The starting design was an 84-residue helical minibinder set against a sequence from Ecdysozoa annotated as histone-lysine N-methyltransferase 2C-like isoform X1, possibly a single domain of that protein.

Target: MKQEWRNNVWLGRSQIQGLGLYAKKDIEKHTMIIEYTGLIIRNQIADRNERIYEQHNRGIYMFRLDDNRIIDATLQGGLARYINHSCDPNCFTDCVQIDRENKILIIASRKIQKGEELSYDYKFDVEDDQHKIPCLCGAANCRKWMN

Starting binder: MPEPYPRRGNSEMDKIFAEIWANVIDDPEEVRKKLRNLSDADFREFAESVLAIYLDVDDEDTQRVVRKLLKIVKEVEMERILRQ

Predicted starting complex, target first:
Amino acid sequence: MKQEWRNNVWLGRSQIQGLGLYAKKDIEKHTMIIEYTGLIIRNQIADRNERIYEQHNRGIYMFRLDDNRIIDATLQGGLARYINHSCDPNCFTDCVQIDRENKILIIASRKIQKGEELSYDYKFDVEDDQHKIPCLCGAANCRKWMN
Amino acid sequence: MPEPYPRRGNSEMDKIFAEIWANVIDDPEEVRKKLRNLSDADFREFAESVLAIYLDVDDEDTQRVVRKLLKIVKEVEMERILRQ
């Protein structure tokens, strides 16, 4: 599965924010595209790392794996960390168990044509105004905030 | 329940990274200029990110860009060290 995703995506300048991933070929609905990888850490370590990253104005790339564990892709992670949020996305995420390990997969929610930028709905909890993060996805139904 | 954490980006660094990435092949001197103008902290963050992409990437098109970018980063890093 890892070898198939490297033939299906490329990393480039995003139309949304920063870098993004693009479909290198047509991708059929429900195809597993890429795994969200990084260092698996517990909640307390993730909270400490987040504070350190904020102090250095560093971007934070994490994905909650379950109630107790987070994937921290900020310093060491795969290309899935560059997939941006959209309010009208072409992918979704799913947690699957492989060999008794939970993995986060990015999956096509519809057919994706070659050249489309990949995106999924981050589905963040609603935050107060001081913690709001602007959404730059440009979708007609954009919620204006990622959170 | 699996879900991403809030992404907290340095939006200026995101812009710079995207601009540098877009110009690595076509205008490497502009890339060097932008890298020279970064603070030491921002340059270190940029260099760490480039190395992380380089070590993880199997895609040939992405590798072409990141190999050239890593070379430029190392050149600018040497310039910064020799200046001290």

The binder's N-terminal loop lay along the target's Ile60, Phe63 and Phe124, while its first helix faced the target's Leu11 and Leu19. Its third helix and the acidic stretch after it reached the target's Tyr82, Leu79, Arg6 and Lys24. All structures and binding outcomes here are computed predictions, not measurements. Each mutant was compared with the parent sequence, the best design up to that point.

The first mutant combined p.Ala41Glu and p.Asp59Glu. The binder's Ala41 had no lasting contact, while Asp59 lay against the target's Trp10 and formed a salt bridge with its Lys24. Predicted affinity was higher, and both swaps were kept. Glu41 only grazed the target's His56, whereas Glu59 held the bridge and now also leaned on Lys24. Its extra reach may have helped, though neither swap was tested alone.

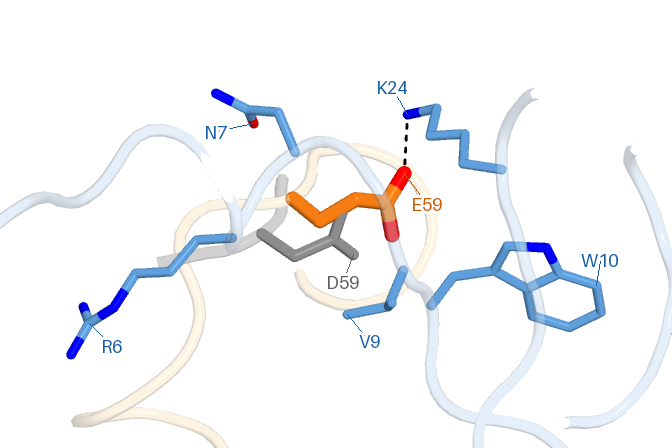
The p.Asp59Glu swap near the target's Trp10 and Lys24, with the old side chain gray, the new one orange and target residues blue. The close-ups each come from a single predicted structure, whose polar contacts are dashed; the text counts only contacts that most of the models share.

Next came p.Asp14Asn in the first helix, where the aspartate hydrogen-bonded to the target's Gln17. The predicted effect was negative. Asn14 bonded to the target's Tyr61 instead, and the binder's Pro6 and Ile53 lost some packing. Since the two side chains are nearly the same shape, the missing charge was a plausible cause.

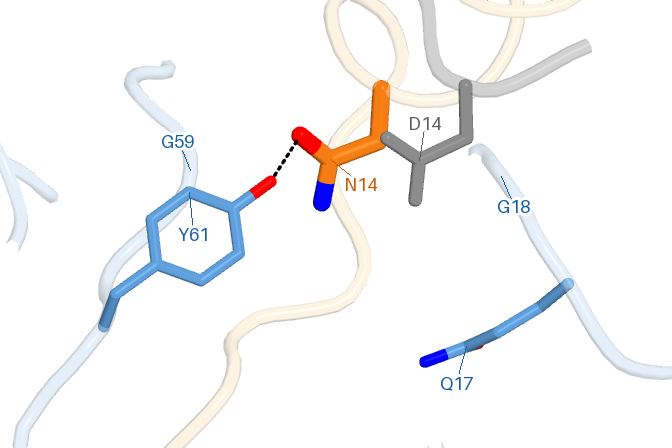
The p.Asp14Asn swap with the target's Gln17 and Tyr61.

Another mutant carried p.Arg8Gly, p.Phe17Leu and p.Asp56Glu. In the parent sequence, Arg8 only skimmed the target around Ile60, Phe17 rested on the target's Leu19, and Asp56 held the target's Arg6 by a salt bridge and a backbone hydrogen bond. Predicted affinity rose, and all three were carried forward. Gly8 bonded backbone to backbone with Ile60, Leu17 stayed on Leu19, and Glu56 added packing against the target's Gly78 and Leu79. Glycine's flexibility and glutamate's length could each have contributed.

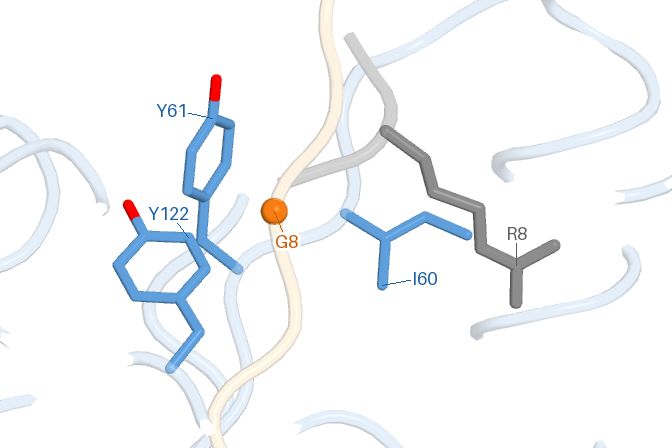
The p.Arg8Gly swap beside the target's Ile60, Tyr61 and Tyr122.

The swaps p.Glu3Asp and p.Pro6Asp altered the N-terminal loop. Glu3 hardly reached the target's Arg64, but Pro6 nestled among the target's Phe63, Tyr120, Tyr122 and Phe124. This pair lowered predicted affinity. Asp6 retained only Tyr122, and Asp3 brushed the target's Asp125. An aromatic patch is probably a poor home for a carboxylate, which is costly to strip of water.

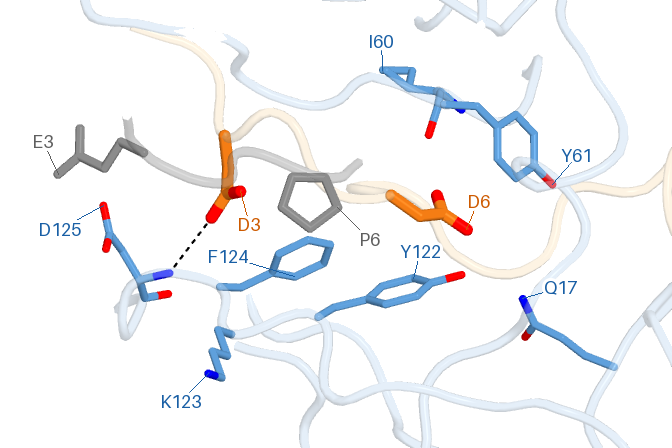
The p.Pro6Asp and p.Glu3Asp swaps near the target's Tyr122, Phe124 and Asp125.

Then p.Asn10Ser, p.Ala18Trp and p.Thr62Trp were made together. Asn10 lightly touched the target's Gln17 and Pro134, Ala18 sat against its Gly18, and Thr62 both packed against its Leu11 and bonded to that residue's backbone. The predicted effect was strongly negative, with no reliable binding arrangement. Tryptophan may simply have been too large for one or both of these close approaches.

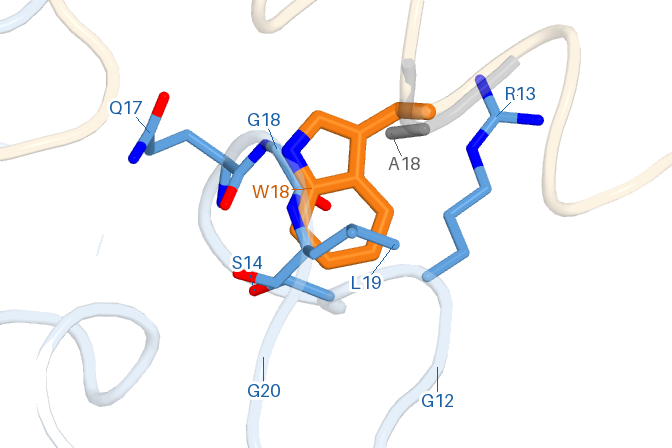
The p.Ala18Trp swap by the target's Arg13, Gly18 and Leu19.

A mutant with p.Ala22Tyr and p.Ile53Phe changed an alanine lying on the target's Arg13 and an isoleucine set against its Leu11 and Tyr82. Predicted affinity was much lower. Tyr22 added the target's Gly12 and a hydrogen bond to the Arg13 backbone, and Phe53 added the target's Leu79. Meanwhile the binder's Trp21, Glu45 and Glu56 each lost a contact, suggesting that the rings gained ground by disturbing the fit elsewhere.

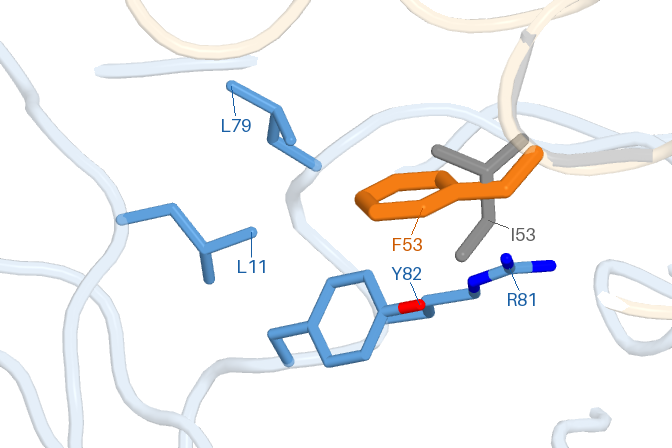
The p.Ile53Phe swap with the target's Leu11, Leu79 and Tyr82.

The next combination was p.Glu19Gln, p.Trp21Tyr and p.Asp58Ala. The binder's Glu19 had no regular partner. Trp21 covered the target's Leu11, Gly12 and Leu19 and bonded to the Leu11 backbone, while Asp58 paired with the target's Arg6. Predicted affinity fell sharply, and the complex could not be placed with confidence. Tyrosine cannot reproduce the indole's broad face and NH position, making that swap a suspect, though an unproven one.

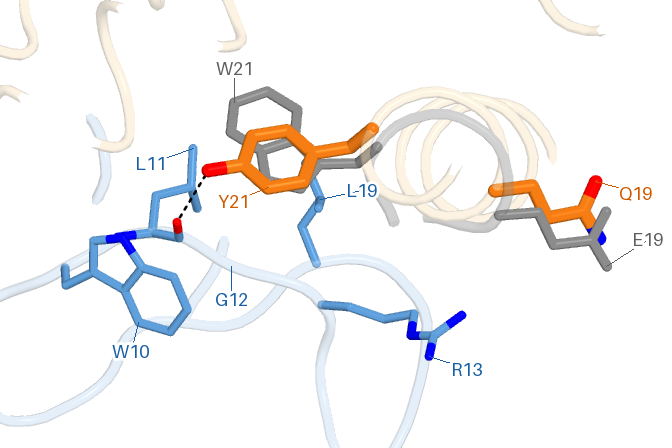
The p.Trp21Tyr and p.Glu19Gln swaps near the target's Leu11, Gly12 and Leu19.

Three conservative swaps followed: p.Gly9Ala, p.Leu17Ile and p.Asp61Glu. Gly9 skirted the target's Gln17, Ile60 and Tyr61, Leu17 met its Leu19, and Asp61 formed a salt bridge with its Lys24. Their predicted effect was negative. Ala9 made only faint contact and Ile17 still met Leu19, but Glu61 let go of the target, and the binder's Glu56 lost its salt bridge and packing. Keeping a charge apparently did not guarantee keeping its geometry.

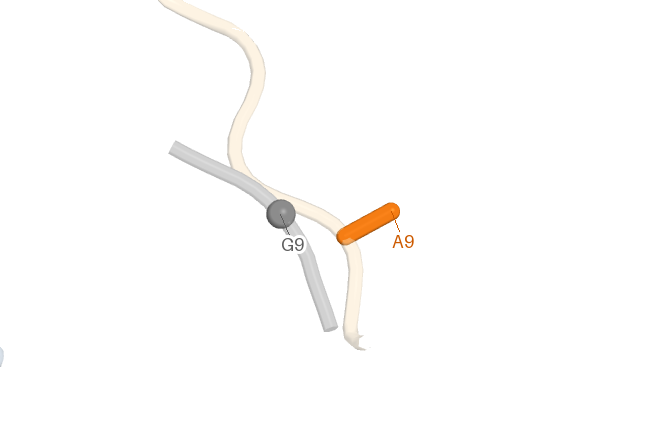
The p.Gly9Ala swap in the binder's N-terminal loop.

Another mutant joined p.Glu3Trp, p.Gly8Gln and p.Ile53Phe. Glu3 was only just within reach of the target's Arg64, Gly8 bonded to its Ile60 backbone, and Ile53 lay on its Leu11 and Tyr82. Predicted affinity came out far lower, with no dependable model of the complex. Phe53 had now appeared twice with a large loss, although giving up glycine's flexibility could also have mattered.

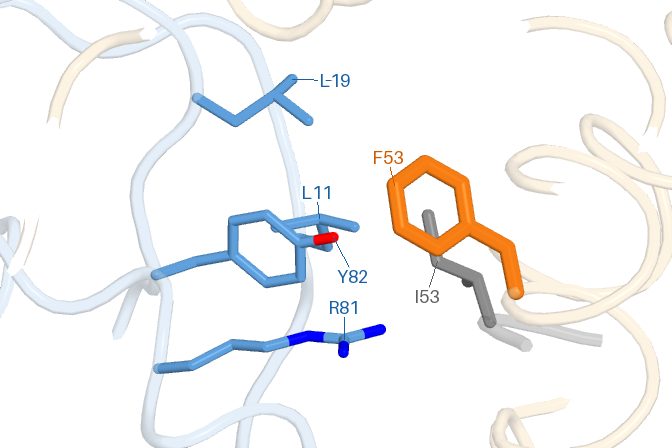
The p.Ile53Phe swap among the target's Leu11, Leu19, Arg81 and Tyr82.

With p.Asn10Arg, p.Ala18Arg and p.Glu59Pro, the residues replaced were the lightly engaged Asn10, the alanine against the target's Gly18, and the glutamate on its Trp10 and Lys24. The predicted effect was heavily negative, and the binder shifted position. Arg10 bonded to the target's Gln17 and Arg18 to its Ser14 backbone, but Arg18 also came close to the target's Arg13, and Pro59 lost contact. Crowding, charge repulsion and the missing salt bridge probably outweighed the new bonds.

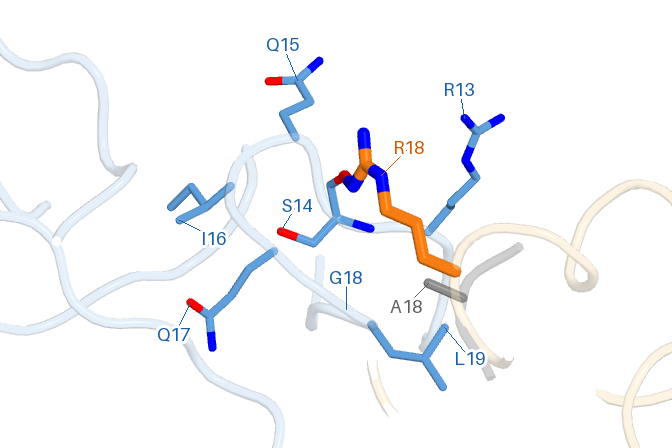
The p.Ala18Arg swap beside the target's Arg13, Ser14 and Gly18.

The single swap p.Asp58Val replaced an aspartate that formed a salt bridge with the target's Arg6. Predicted affinity was higher, so this became the parent sequence. Val58 packed against Arg6, and the binder's Asn10 gained a hydrogen bond to the target's Pro134 backbone, while Glu56 lost its backbone bond to Arg6. Exposed salt bridges often contribute little, and valine may have done more by covering the nonpolar part of the arginine.

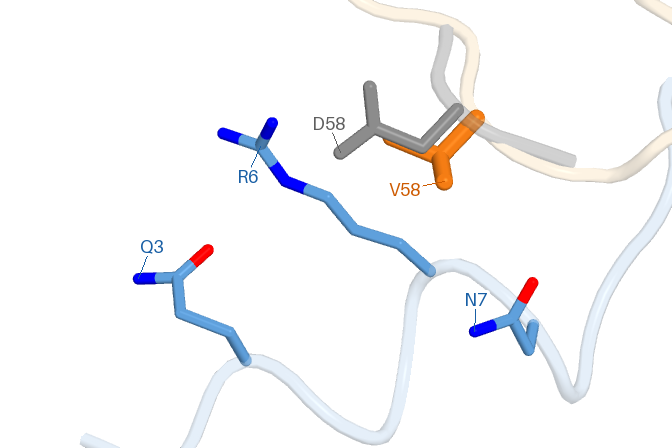
The p.Asp58Val swap with the target's Gln3, Arg6 and Asn7.

Next were p.Pro6Ser and p.Asp14Glu. Pro6 rested on the target's Tyr122 and Phe124, and Asp14 now had a hydrogen bond to its Tyr61 and a salt bridge with its Arg81. Predicted affinity was essentially unchanged, and the parent sequence stayed. Ser6 merely brushed the aromatic patch, while Glu14 bonded to and lay against Tyr61 without the bridge. A small neutral residue at 6 and an acid at 14 seemed tolerable, unless the effects cancelled.

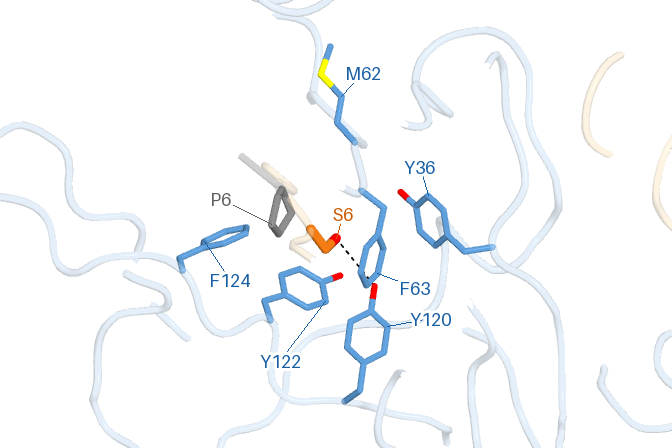
The p.Pro6Ser swap near the target's Phe63, Tyr122 and Phe124.

A further mutant carried p.Pro2Thr, p.Leu17Pro and p.Glu45Ile. Pro2 touched the target's Cys95, Leu17 its Leu19, and Glu45 lay along its Arg58 in a salt bridge. A steep drop in predicted affinity followed, leaving no trustworthy binding arrangement. Proline lacks the backbone NH that a helix needs, so Pro17 may have distorted the first helix, though the other swaps cannot be cleared.

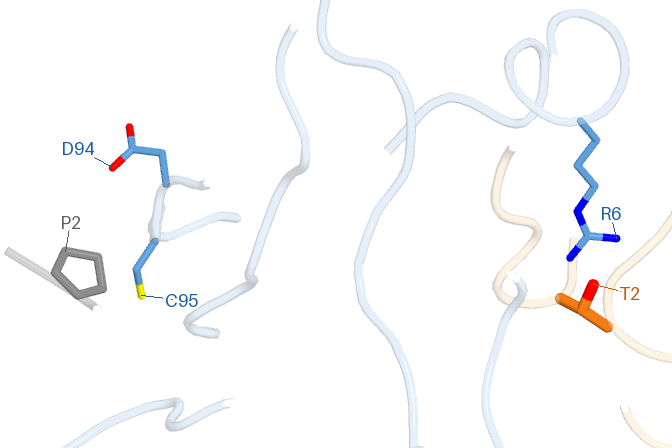
The p.Pro2Thr swap by the target's Asp94 and Cys95.

The pair p.Glu41Ser and p.Glu45Met removed two acids from the third helix, one grazing the target's His56 and the other paired with its Arg58. The predicted effect was about neutral, and neither was adopted. Ser41 made no lasting contact, while Met45 packed against both target residues. Methionine's long, flexible chain may have made up for the lost salt bridge.

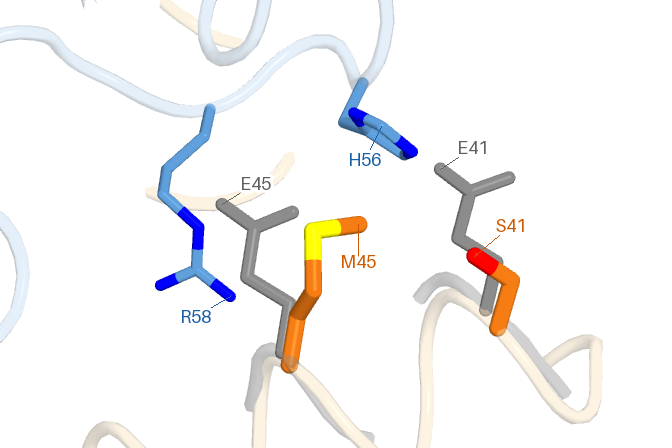
The p.Glu45Met and p.Glu41Ser swaps with the target's His56 and Arg58.

On its own, p.Thr62Ser removed a methyl group from the threonine that packed against the target's Leu11 and bonded to its backbone. Predicted affinity hardly moved, and the parent sequence was retained. Ser62 kept the hydrogen bond without the packing, suggesting that the hydroxyl was the more useful part.

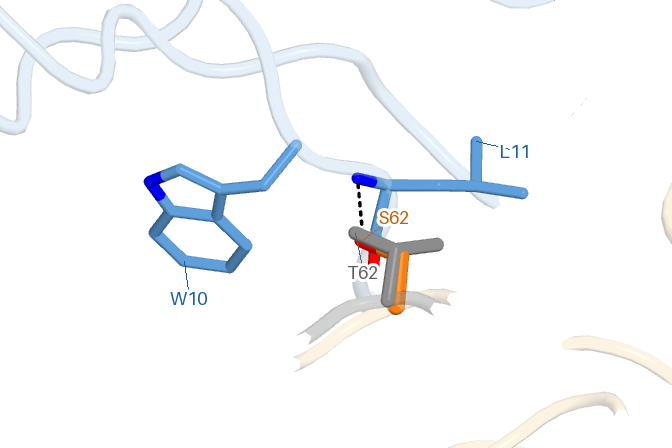
The p.Thr62Ser swap beside the target's Trp10 and Leu11.

The swap p.Asp14His returned to the aspartate that engaged the target's Tyr61 and Arg81. Here predicted affinity was lower. His14 bonded to and packed on Tyr61 but formed no salt bridge, and the binder's Pro2 and Asn10 lost contacts. Alongside the asparagine and glutamate results, this pointed to a preference for negative charge, even without a direct bridge.

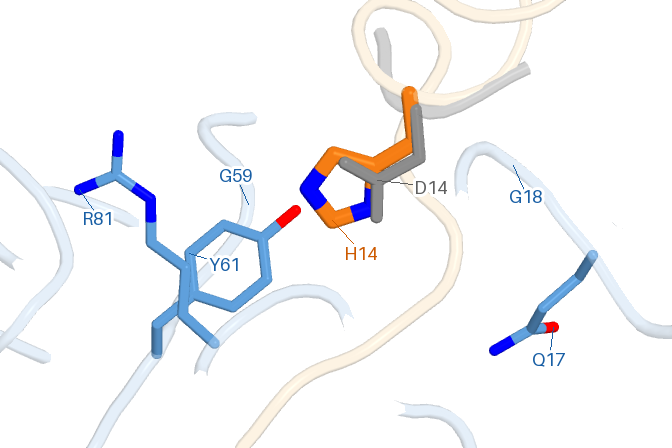
The p.Asp14His swap with the target's Gln17, Tyr61 and Arg81.

Then came p.Glu3Tyr, p.Glu59Lys and p.Thr62Met. Glu3 skimmed the target's Phe63 and Arg64, Glu59 held its Trp10 and Lys24, and Thr62 bonded to its Leu11 backbone. The predicted effect was severely negative, and no convincing complex emerged. Lys59 would have faced a like charge and Met62 had no hydroxyl to offer, so either could have contributed.

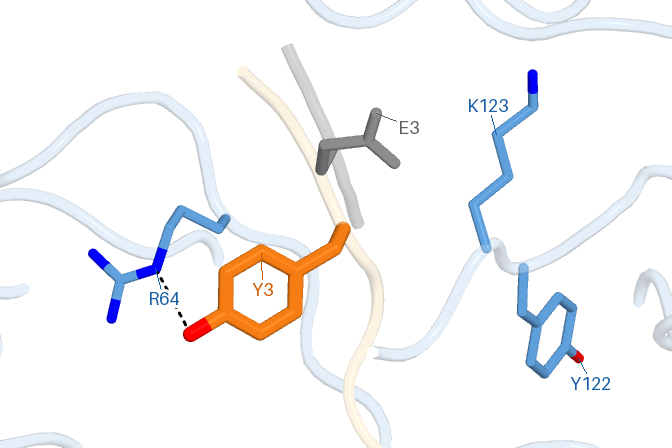
The p.Glu3Tyr swap near the target's Arg64, Tyr122 and Lys123.

The swaps p.Pro4Tyr and p.Ala18Leu enlarged a proline on the target's Phe63 and the alanine on its Gly18. Predicted affinity was far lower. Tyr4 spread across the target's Ala46, Met62, Phe63, Arg64 and Ile70 and bonded to its Asp47, while Leu18 added the target's Arg13. However, the binder's Pro2 and Tyr5 lost packing, and Gly8 lost its backbone bond. The tyrosine may have displaced the loop, or the leucine crowded the helix.

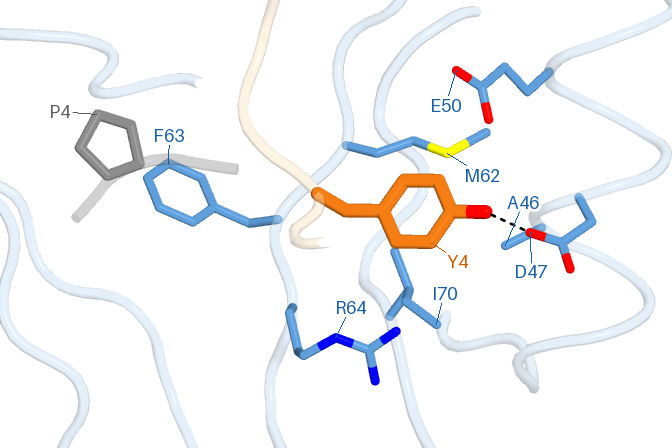
The p.Pro4Tyr swap among the target's Asp47, Phe63, Arg64 and Ile70.

The best design overall carried p.Arg8Gly, p.Phe17Leu, p.Ala41Glu, p.Asp56Glu, p.Asp58Val and p.Asp59Glu. Its predicted affinity was far higher than that of the starting design, and its interface was modelled with confidence.

Final binder: MPEPYPRGGNSEMDKILAEIWANVIDDPEEVRKKLRNLSDEDFREFAESVLAIYLEVVEEDTQRVVRKLLKIVKEVEMERILRQ

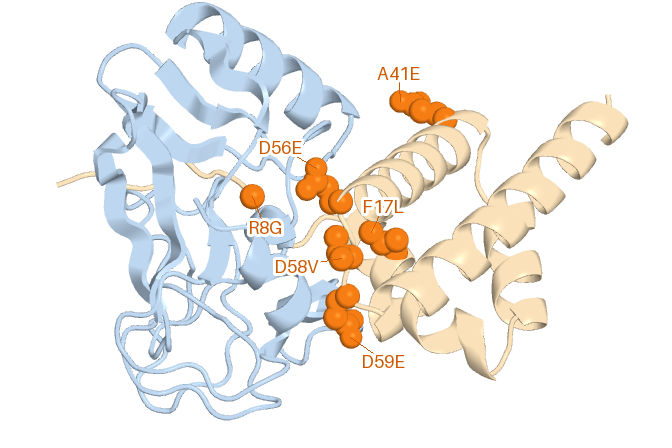
The whole final complex, with the target pale blue, the binder pale orange and side chains that differ from the start as orange spheres.

For this target, the predictions favored a closely fitted N-terminal loop. The binder's Pro4, Tyr5 and Pro6 covered the surface around the target's Phe63, Tyr122 and Phe124, its Arg7 paired with the target's Glu50, and its Gly8 and Gly9 hydrogen-bonded to the target's Ile60 and Tyr61. Around the target's Leu11, Gly18, Leu19 and Tyr82, the favored binder residues were Leu17, a small Ala18, Trp21 and Ile53, with a small hydroxyl side chain at 62.

Acids suited binder position 14, near the target's Arg81, and position 59, beside its Lys24. Other charges were negotiable: valine at binder position 58 was preferred to aspartate against the target's Arg6, and methionine at 45 appeared acceptable. The predictions argued against bulk at binder positions 18 and 62, phenylalanine at 53, an acid at 6, proline within the first helix and positive charge facing the target's Arg13 or Lys24. Those warnings rest on mutants with several swaps, so they are less certain than the single-swap findings at 14, 58 and 62.